Student: A phenylalanine on a target loop sits among side chains from all three of this nanobody's binding loops, the CDRs. The target is bacterial 5-formyltetrahydrofolate cyclo-ligase.

Target: MDKAEARRTALAARDEAHDPERDRFAQARLRTALAPLAGRPIAGFLPIGTEIDPLPIMAELATEGPVGVPITPSLGHPLSFRAWTPETPLIDGKFGTRWPAEGDEVVPEVLIVPLVGFDRAGNRLGYGGGFYDRTLEALRAVRPTVAVGYAYAAQELEELPLEPTDQPLDAIVTEAETLRFT

Starting binder: EVQLVESGGGLVQPGGSLRLSCAASGFTFSSYIMSWVRQAPGKGLEWVAVISRDGSDKDYVDSVKGRFTISRDNAKKSLYLQMNSLRAEDTAVYYCARALLKPGLPRLIFDVRGQGTLVTVSS

Predicted complex (target, then binder):
């Protein structure tokens, strides 16, 4: 199975799994997984389409330390993150994305990573741009950086096509379980 | 049936120019972010350029910035790549690709690509 076929399969499974009750169960698990890390700079994401929703947990974390979301993506470069709270005004960015109009840069020590698919070994299938791989590589070159994948259980793939640039996850949280690696 | 057909490749000397075209059919072209990707011999796929639905946003990989220009004509359902100041390292098969309807950067996934057109830059 090539990466395009794997992405289509996993995204179809995500569409079927997309559900507020699954989001609530996953959020409870994410809260538990991130509780020891509260207060550290954390990057989350603004969910798009049928992505699993981390926003309630990001809102809780933002009361304890800096939380950032991606801004200004550029092909071939790591992401930058800007401070976010539930009250932060968002503006239209490039390619139909949205991000905070103003705020401090957040250099995360912990990332909640959106993904398309994963396996039980902690490998992930990301979106096609390689943004999170570059971001994790750059951050991990400077300091230990924790990557927590966040997805529906149905996005698990048995056979995952990998590339040499793929950065591993430390954990994966779904509505059904928390998988820890290392 | 969704189709993307690339054309305009060929053999060109270093410093030369080529214009690639991609004809799209079987879908609402104006509703999709479009991209060019390339594959050099023995290498993986590389993102080259991306253009938003209405053409207002464009981005390029660093190695082609200032030399390549992506454009689209939604009325003609066509995507273009103007390649100037070509180098040997630009030798690759170039593919036109359609992104999924919903995601923007950094969430781009292409779900359809054409058969490709070969560009060879050689003296």
């Amino acid at each position: 199975m090539d990466k395009a076929e794997a992405r289509r399969t996993a995204l179809a499974a995500r569409d079927e799994a997309h559900d507020p009750e699954r989001d609530r169960f996953a959020q409870a698990r994410l809260r538990t997984a991130l509780a020891p890390l509260a207060g550290r700079p954390i990057a989350g994401f603004l969910p798009i389409g049928t992505e699993i929703d981390p926003l309630p947990i990001m809102a809780e974390l933002a009361t304890e330390g800096p939380v950032g979301v991606p801004i200004t993506p550029s092909l071939g470069h790591p992401l930058s993150f800007r401070a976010w709270t539930p009250e932060t005004p968002l503006i239209d960015g490039k390619f139909g994305t949205r991000w905070p109009a103003e705020g401090d840069e957040v250099v995360p020590e912990v990332l909640i990573v959106p993904l398309v698919g994963f396996d039980r070994a902690g490998n992930r299938l990301g979106y096609g741009g390689g943004f999170y791989d570059r971001t994790l590589e750059a951050l991990r070159a400077v300091r230990p950086t924790v990557a927590v994948g966040y997805a529906y259980a149905a996005q698990e793939l048995e056979e995952l096509p990998l590339e040499p640039t793929d950065q591993p996850l430390d954990a994966i949280v779904t509505e059904a379980e928390t998988l820890r690696f290392t | 049936e969704v189709q993307l057909v690339e054309s305009g490749g060929g053999l060109v000397q270093p410093g030369g120019s080529l214009r690639l075209s991609c004809a799209a059919s079987g879908f609402t072209f104006s509703s999709y972010i479009m991209s060019w990707v390339r594959q050099a011999p023995g290498k993986g796929l590389e993102w080259v350029a991306v253009i938003s639905r209405d053409g207002s946003d464009k981005d390029y990989v660093d190695s082609v910035k200032g030399r390549f220009t992506i454009s689209r004509d939604n009325a003609k359902k066509s995507l273009y790549l103007q390649m100037n100041s070509l180098r040997a390292e630009d030798t690759a098969v170039y593919y036109c690709a359609r992104a999924l309807l919903k995601p923007g950067l950094p969430r781009l996934i292409f779900d359809v690509r054409g058969q490709g057109t070969l560009v060879t830059v050689s003296s």

Tutor: That is target Phe95, numbering each chain sequentially rather than by an antibody scheme. All structures and outcomes here come from computation, not experiment.

Student: What does the first step, Arg107Lys with Asp111Lys, do?

Tutor: It is predicted to weaken binding greatly. In CDR3, Arg107 forms a salt bridge with target Glu51 and lies against Ile48, Pro114 and Tyr127, while Asp111 grazes target Arg8. Lysine may be a poor substitute for arginine's flat, branched tip, but the variant cannot be placed reliably.

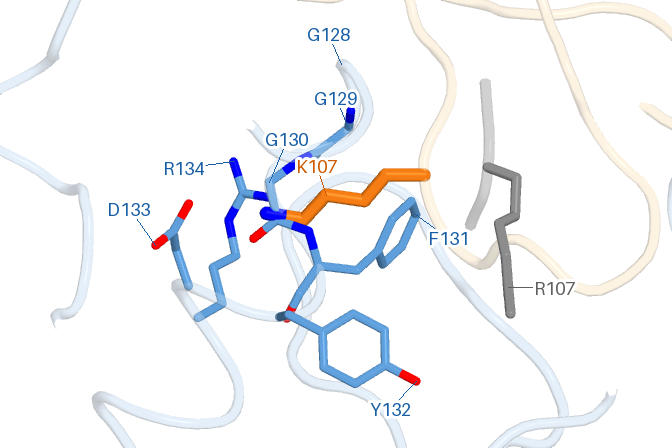
Arg107Lys is overlaid on the earlier pose near target Phe131 and Tyr132, with the old side chain gray, the new orange and the target blue. Dashes in these pictures mark polar contacts in a single prediction; the text counts only contacts that most of the models share.

Student: And Ile33Leu with Val50Gly?

Tutor: The pair is predicted to be very damaging. Ile33 in CDR1 and Val50 in CDR2 both touch target Phe95, and Val50 also meets target Leu75. Glycine could leave a hydrophobic gap, though no dependable pose emerges.

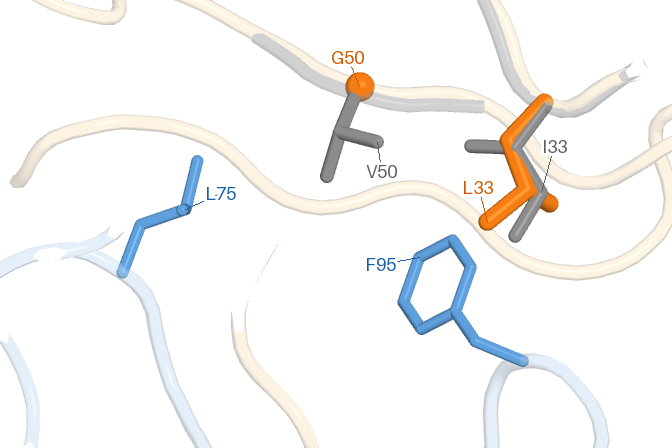
Val50Gly and Ile33Leu are overlaid on the earlier pose beside target Leu75 and Phe95.

Student: What about Ile33Met with Asp57Gln?

Tutor: Much weaker binding is predicted. Both original residues contact target Phe95, with CDR2's Asp57 hydrogen bonding to its backbone and resting against target Lys94. Losing a negative charge near that lysine may matter, but the new contacts are uncertain.

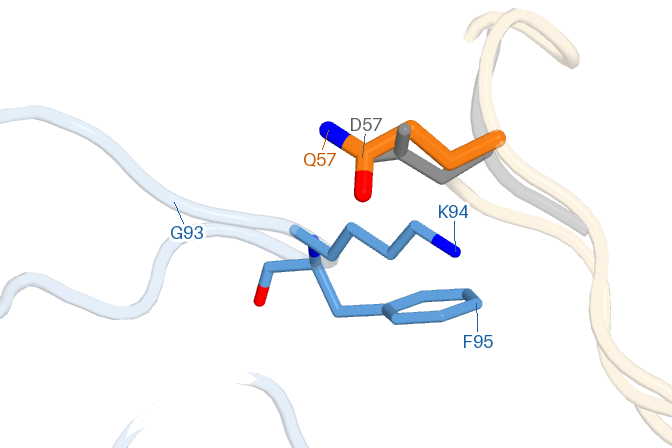
Asp57Gln is overlaid on the earlier pose beside target Lys94 and Phe95.

Student: How do Leu100Met, Lys102Val and Leu105Lys fare?

Tutor: They are predicted to be highly damaging, so the start remains the running best. Of these CDR3 residues, only Leu105 is well engaged, against target Pro73, Phe95 and Phe131. A charge probably suits that greasy patch poorly, although the variant has no trustworthy placement.

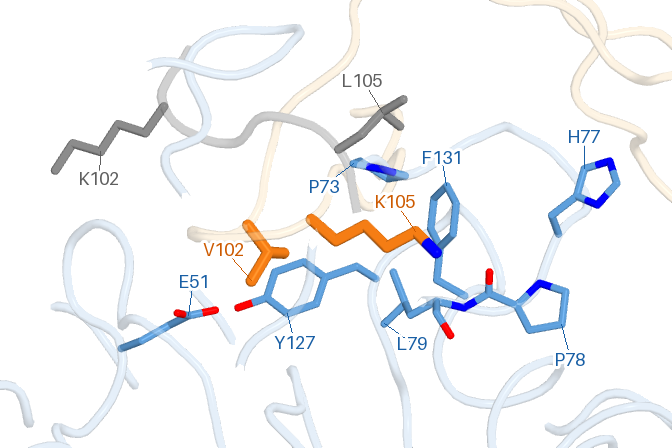
Leu105Lys and Lys102Val are overlaid on the earlier pose near target Glu51, Pro73 and Phe131.

Student: What happens with Pro103Ser and Gly104Thr?

Tutor: This step is predicted to strengthen binding and becomes the running best. In CDR3, Gly104 only brushes the target, whereas Thr104 rests on target Ile48, Gly96 and Thr97. Ser103 just reaches target Phe95. Threonine's added surface plausibly helps, though removing proline may too.

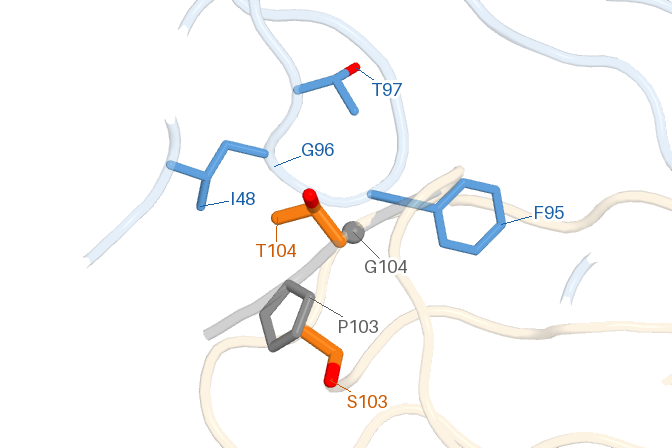
Gly104Thr and Pro103Ser appear with target Ile48, Phe95, Gly96 and Thr97.

Student: And Asp57Glu, Lys58Ile and Leu108Thr?

Tutor: They are predicted to be advantageous, and all carry forward. Glu57 keeps aspartate's contacts, while positions 58 and 108 stay marginal. Binder framework residue Trp47 gains packing and a hydrogen bond to the backbone of target Gly128, so the benefit may be indirect.

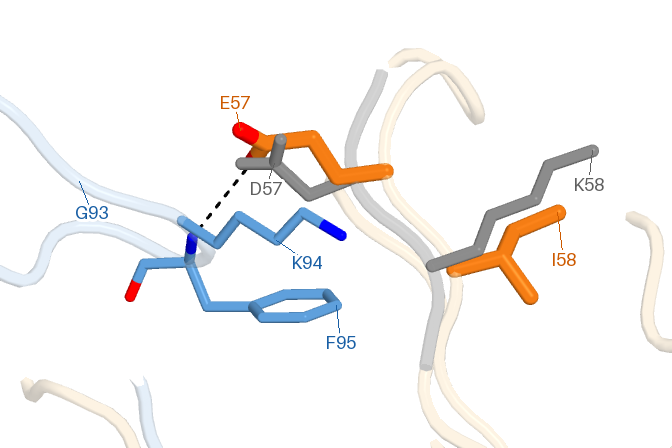
Asp57Glu and Lys58Ile appear beside target Lys94 and Phe95.

Student: What of Ser103Arg, Leu105Tyr and Arg107Val?

Tutor: Binding is predicted to weaken sharply. Valine cannot reproduce Arg107's salt bridge to target Glu51 or its hydrogen bond to the Leu46 backbone. Tyr105 loses leucine's snug hydrophobic contacts, and position 103 stays peripheral. Binder Thr104 also loses its packing.

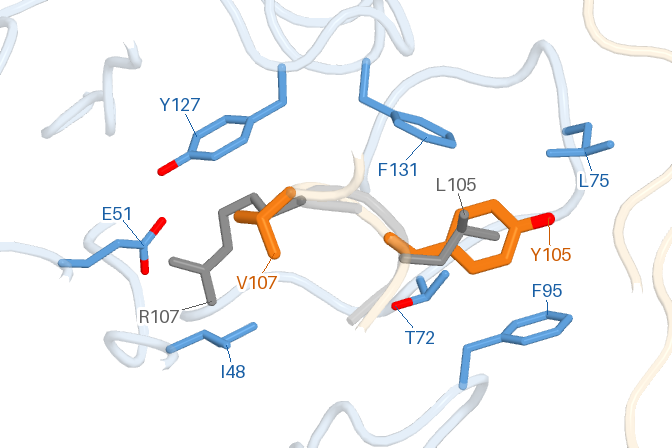
Arg107Val and Leu105Tyr appear among target Glu51, Phe95, Tyr127 and Phe131.

Student: How about Val50Ile, Ile51Asn and Ser52Asp?

Tutor: That combination is predicted to be damaging. In CDR2, positions 50 and 52 still lean on target Phe95 and position 51 still skims it, so the contacts offer no clear explanation.

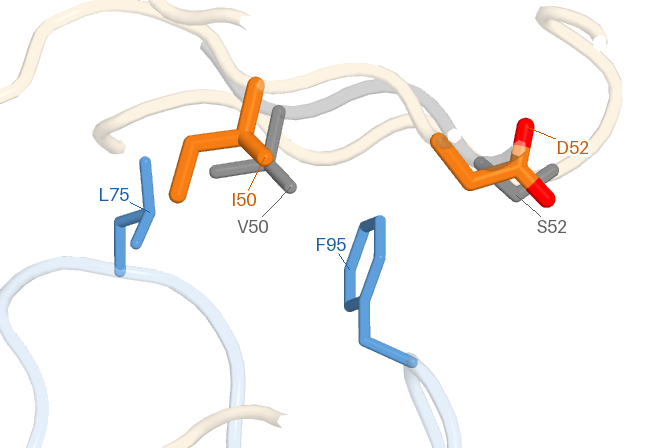
Val50Ile and Ser52Asp are shown with target Leu75 and Phe95.

Student: And Glu57Gln with Arg107Leu?

Tutor: A large loss of binding strength is predicted. Leu107 touches target Phe95 instead of the pocket around Glu51, and Gln57 lets go of target Lys94. The pose shifts, and binder Trp47 loses its hold on target Gly128. Removing either charge could contribute.

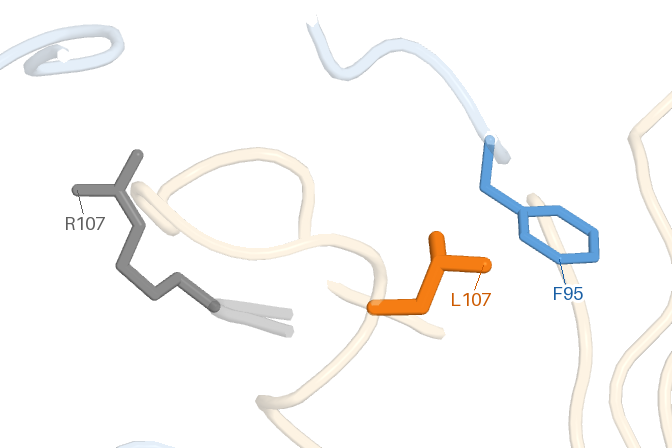
Arg107Leu is shown by target Phe95, with the old binder overlaid on the new pose.

Student: What do Asp59Ile, Thr104Trp and Leu105Ser do?

Tutor: They are predicted to be severely damaging. Trp104 takes over target Pro73, Leu75 and Phe95, which the small, polar Ser105 abandons, but apparently cannot compensate. In CDR2, Ile59 lacks aspartate's hydrogen bond to the target Leu75 backbone.

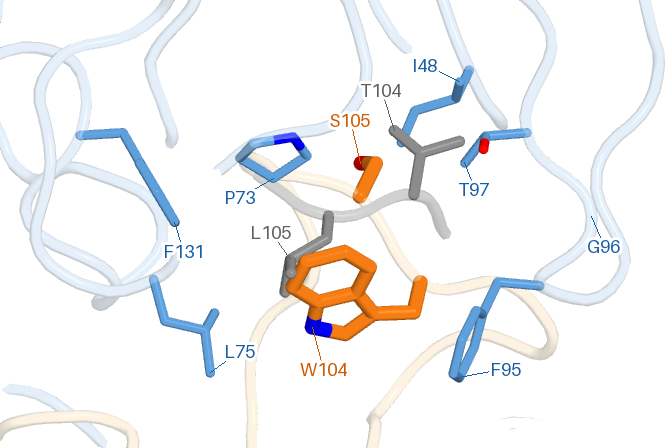
Thr104Trp and Leu105Ser appear among target Pro73, Leu75, Phe95 and Thr97.

Student: Then Thr104Asn, Leu105Gly and Ile109Thr?

Tutor: These are predicted to weaken binding. Gly105 trades hydrophobic packing for a backbone hydrogen bond with target Phe95. Thr109, also in CDR3, bonds to the target Tyr127 backbone but loses Leu11, while Asn104 moves from target Gly96 and Thr97 to Ile48. The new bonds seem not to repay the lost packing.

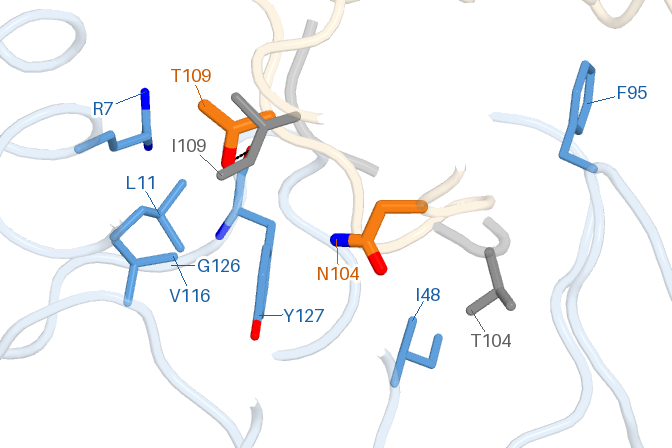
Ile109Thr and Thr104Asn appear with target Arg7, Leu11, Ile48 and Tyr127.

Student: What about Thr108Arg with Ile109Leu?

Tutor: Predicted binding is far weaker. Leu109 keeps target Arg7, Leu11 and Tyr127, and Arg108 remains marginal, so local contacts explain little. Binder Leu105 and Pro106 lose target Leu75 and Pro73 respectively, perhaps reflecting a disturbed loop.

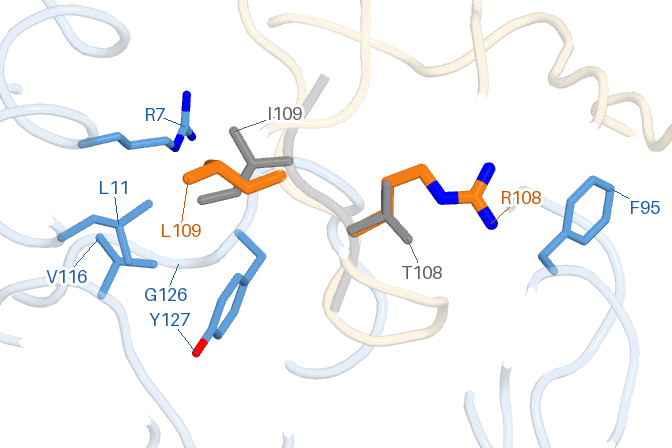
Ile109Leu and Thr108Arg are shown with target Arg7, Leu11 and Tyr127.

Student: And Leu101Pro, Lys102Gln and Thr108Met?

Tutor: This step is predicted to be advantageous, giving a new running best. Gln102 settles against target Gly49, where lysine only grazed Ile48. Pro101 loses a faint contact with target Arg14, and Met108 stays peripheral. The new packing or a stiffer CDR3 might be responsible.

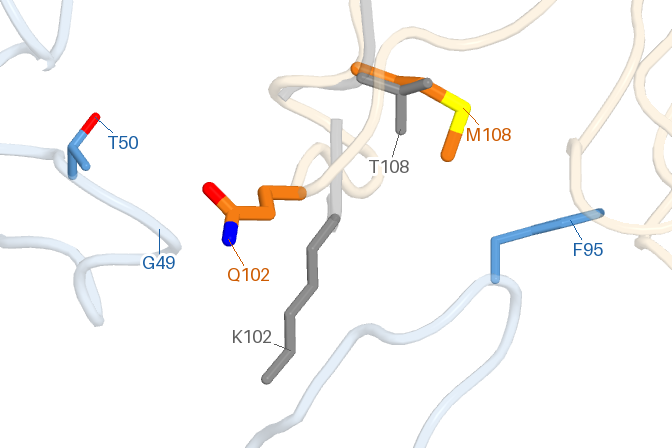
Lys102Gln and Thr108Met appear with target Gly49, Thr50 and Phe95.

Student: How do Val50Ile, Glu57Asp and Phe110Leu fare?

Tutor: Together they are predicted to strengthen binding, and all are kept. Ile50 brings a larger hydrophobic group to target Leu75 and Phe95. Yet Asp57 loses the hydrogen bond to target Phe95, Leu110 makes no lasting contact, and binder Asp111 loses a salt bridge to target Arg8, so the gain is unexplained. Ile50 also featured in a losing step, so its companions matter.

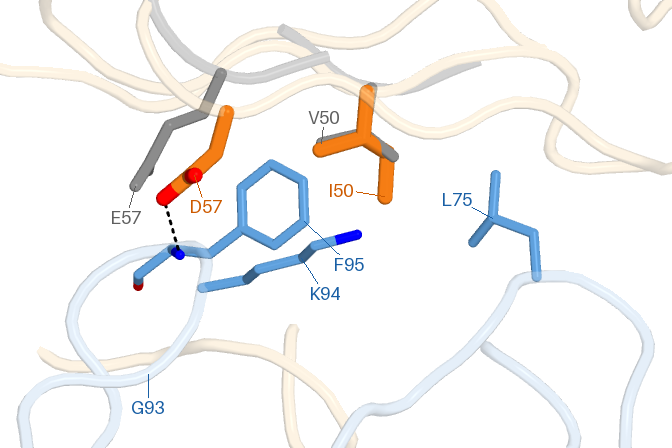
Glu57Asp and Val50Ile appear beside target Leu75, Lys94 and Phe95.

Student: What happens with Ile50Asp, Arg107Gln and Ile109Ser?

Tutor: They are predicted to weaken binding drastically, leaving no reliable pose. Two hydrophobic contact residues turn polar and the charge facing target Glu51 disappears, any of which could hurt.

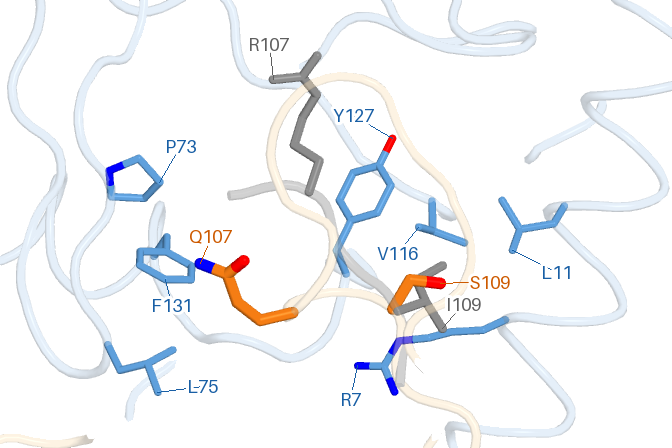
Arg107Gln and Ile109Ser are overlaid on the earlier pose near target Arg7, Leu11 and Tyr127.

Student: And Ile58Thr, Leu105Glu and Ile109Thr?

Tutor: The set is predicted to be very damaging. Glu105 loses target Pro73 and puts a charge against Phe95 and Phe131, probably at a cost in shed water. Thr109 again exchanges target Leu11 for hydrogen bonding to Tyr127, Thr58 stays marginal, and binder Trp47 loses target Gly128.

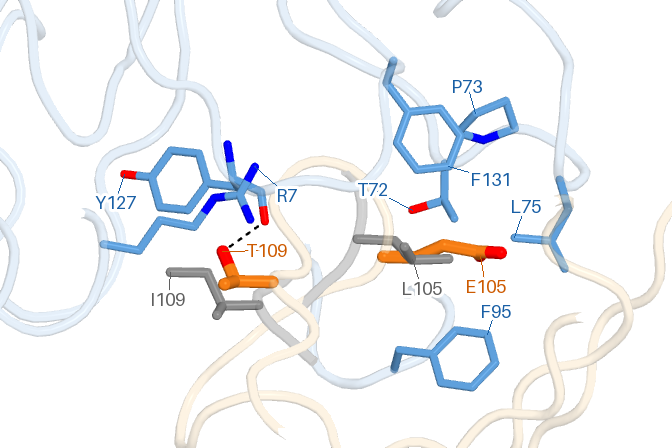
Leu105Glu and Ile109Thr appear among target Arg7, Phe95, Tyr127 and Phe131.

Student: Which design is best overall?

Tutor: The one carrying Val50Ile, Lys58Ile, Leu101Pro, Lys102Gln, Pro103Ser, Gly104Thr, Leu108Met and Phe110Leu. It is predicted to bind far more strongly than the start, with a confidently modelled interface.

Final binder: EVQLVESGGGLVQPGGSLRLSCAASGFTFSSYIMSWVRQAPGKGLEWVAIISRDGSDIDYVDSVKGRFTISRDNAKKSLYLQMNSLRAEDTAVYYCARALPQSTLPRMILDVRGQGTLVTVSS

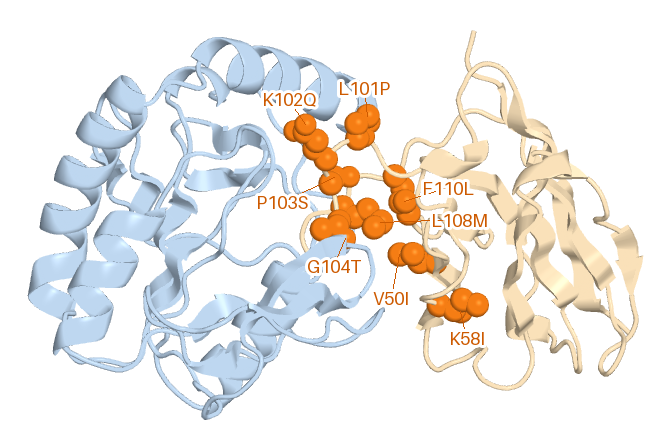
The whole complex shows the target in pale blue and the binder in pale orange, with side chains changed from the start as orange spheres.

Student: So what does this target want from a binder?

Tutor: The predictions favor hydrophobic cover for target Phe95 from binder Ile33, Ile50 and Leu105, with Pro106 against target Phe131. They favor arginine at 107, pairing with target Glu51, and isoleucine at 109, reaching target Leu11. Support comes from binder Trp47, an acidic residue at 57, and Asp59 and Asp62 hydrogen bonding to target Leu75 and His77. Modest polar side chains such as Gln102 and Thr104 add contact at the edge.

The predictions argue against replacing Arg107, putting charged or tiny residues at 50 or 105, and trading hydrophobic packing for hydrogen bonds. Since every step combines edits, each single-position preference remains an inference.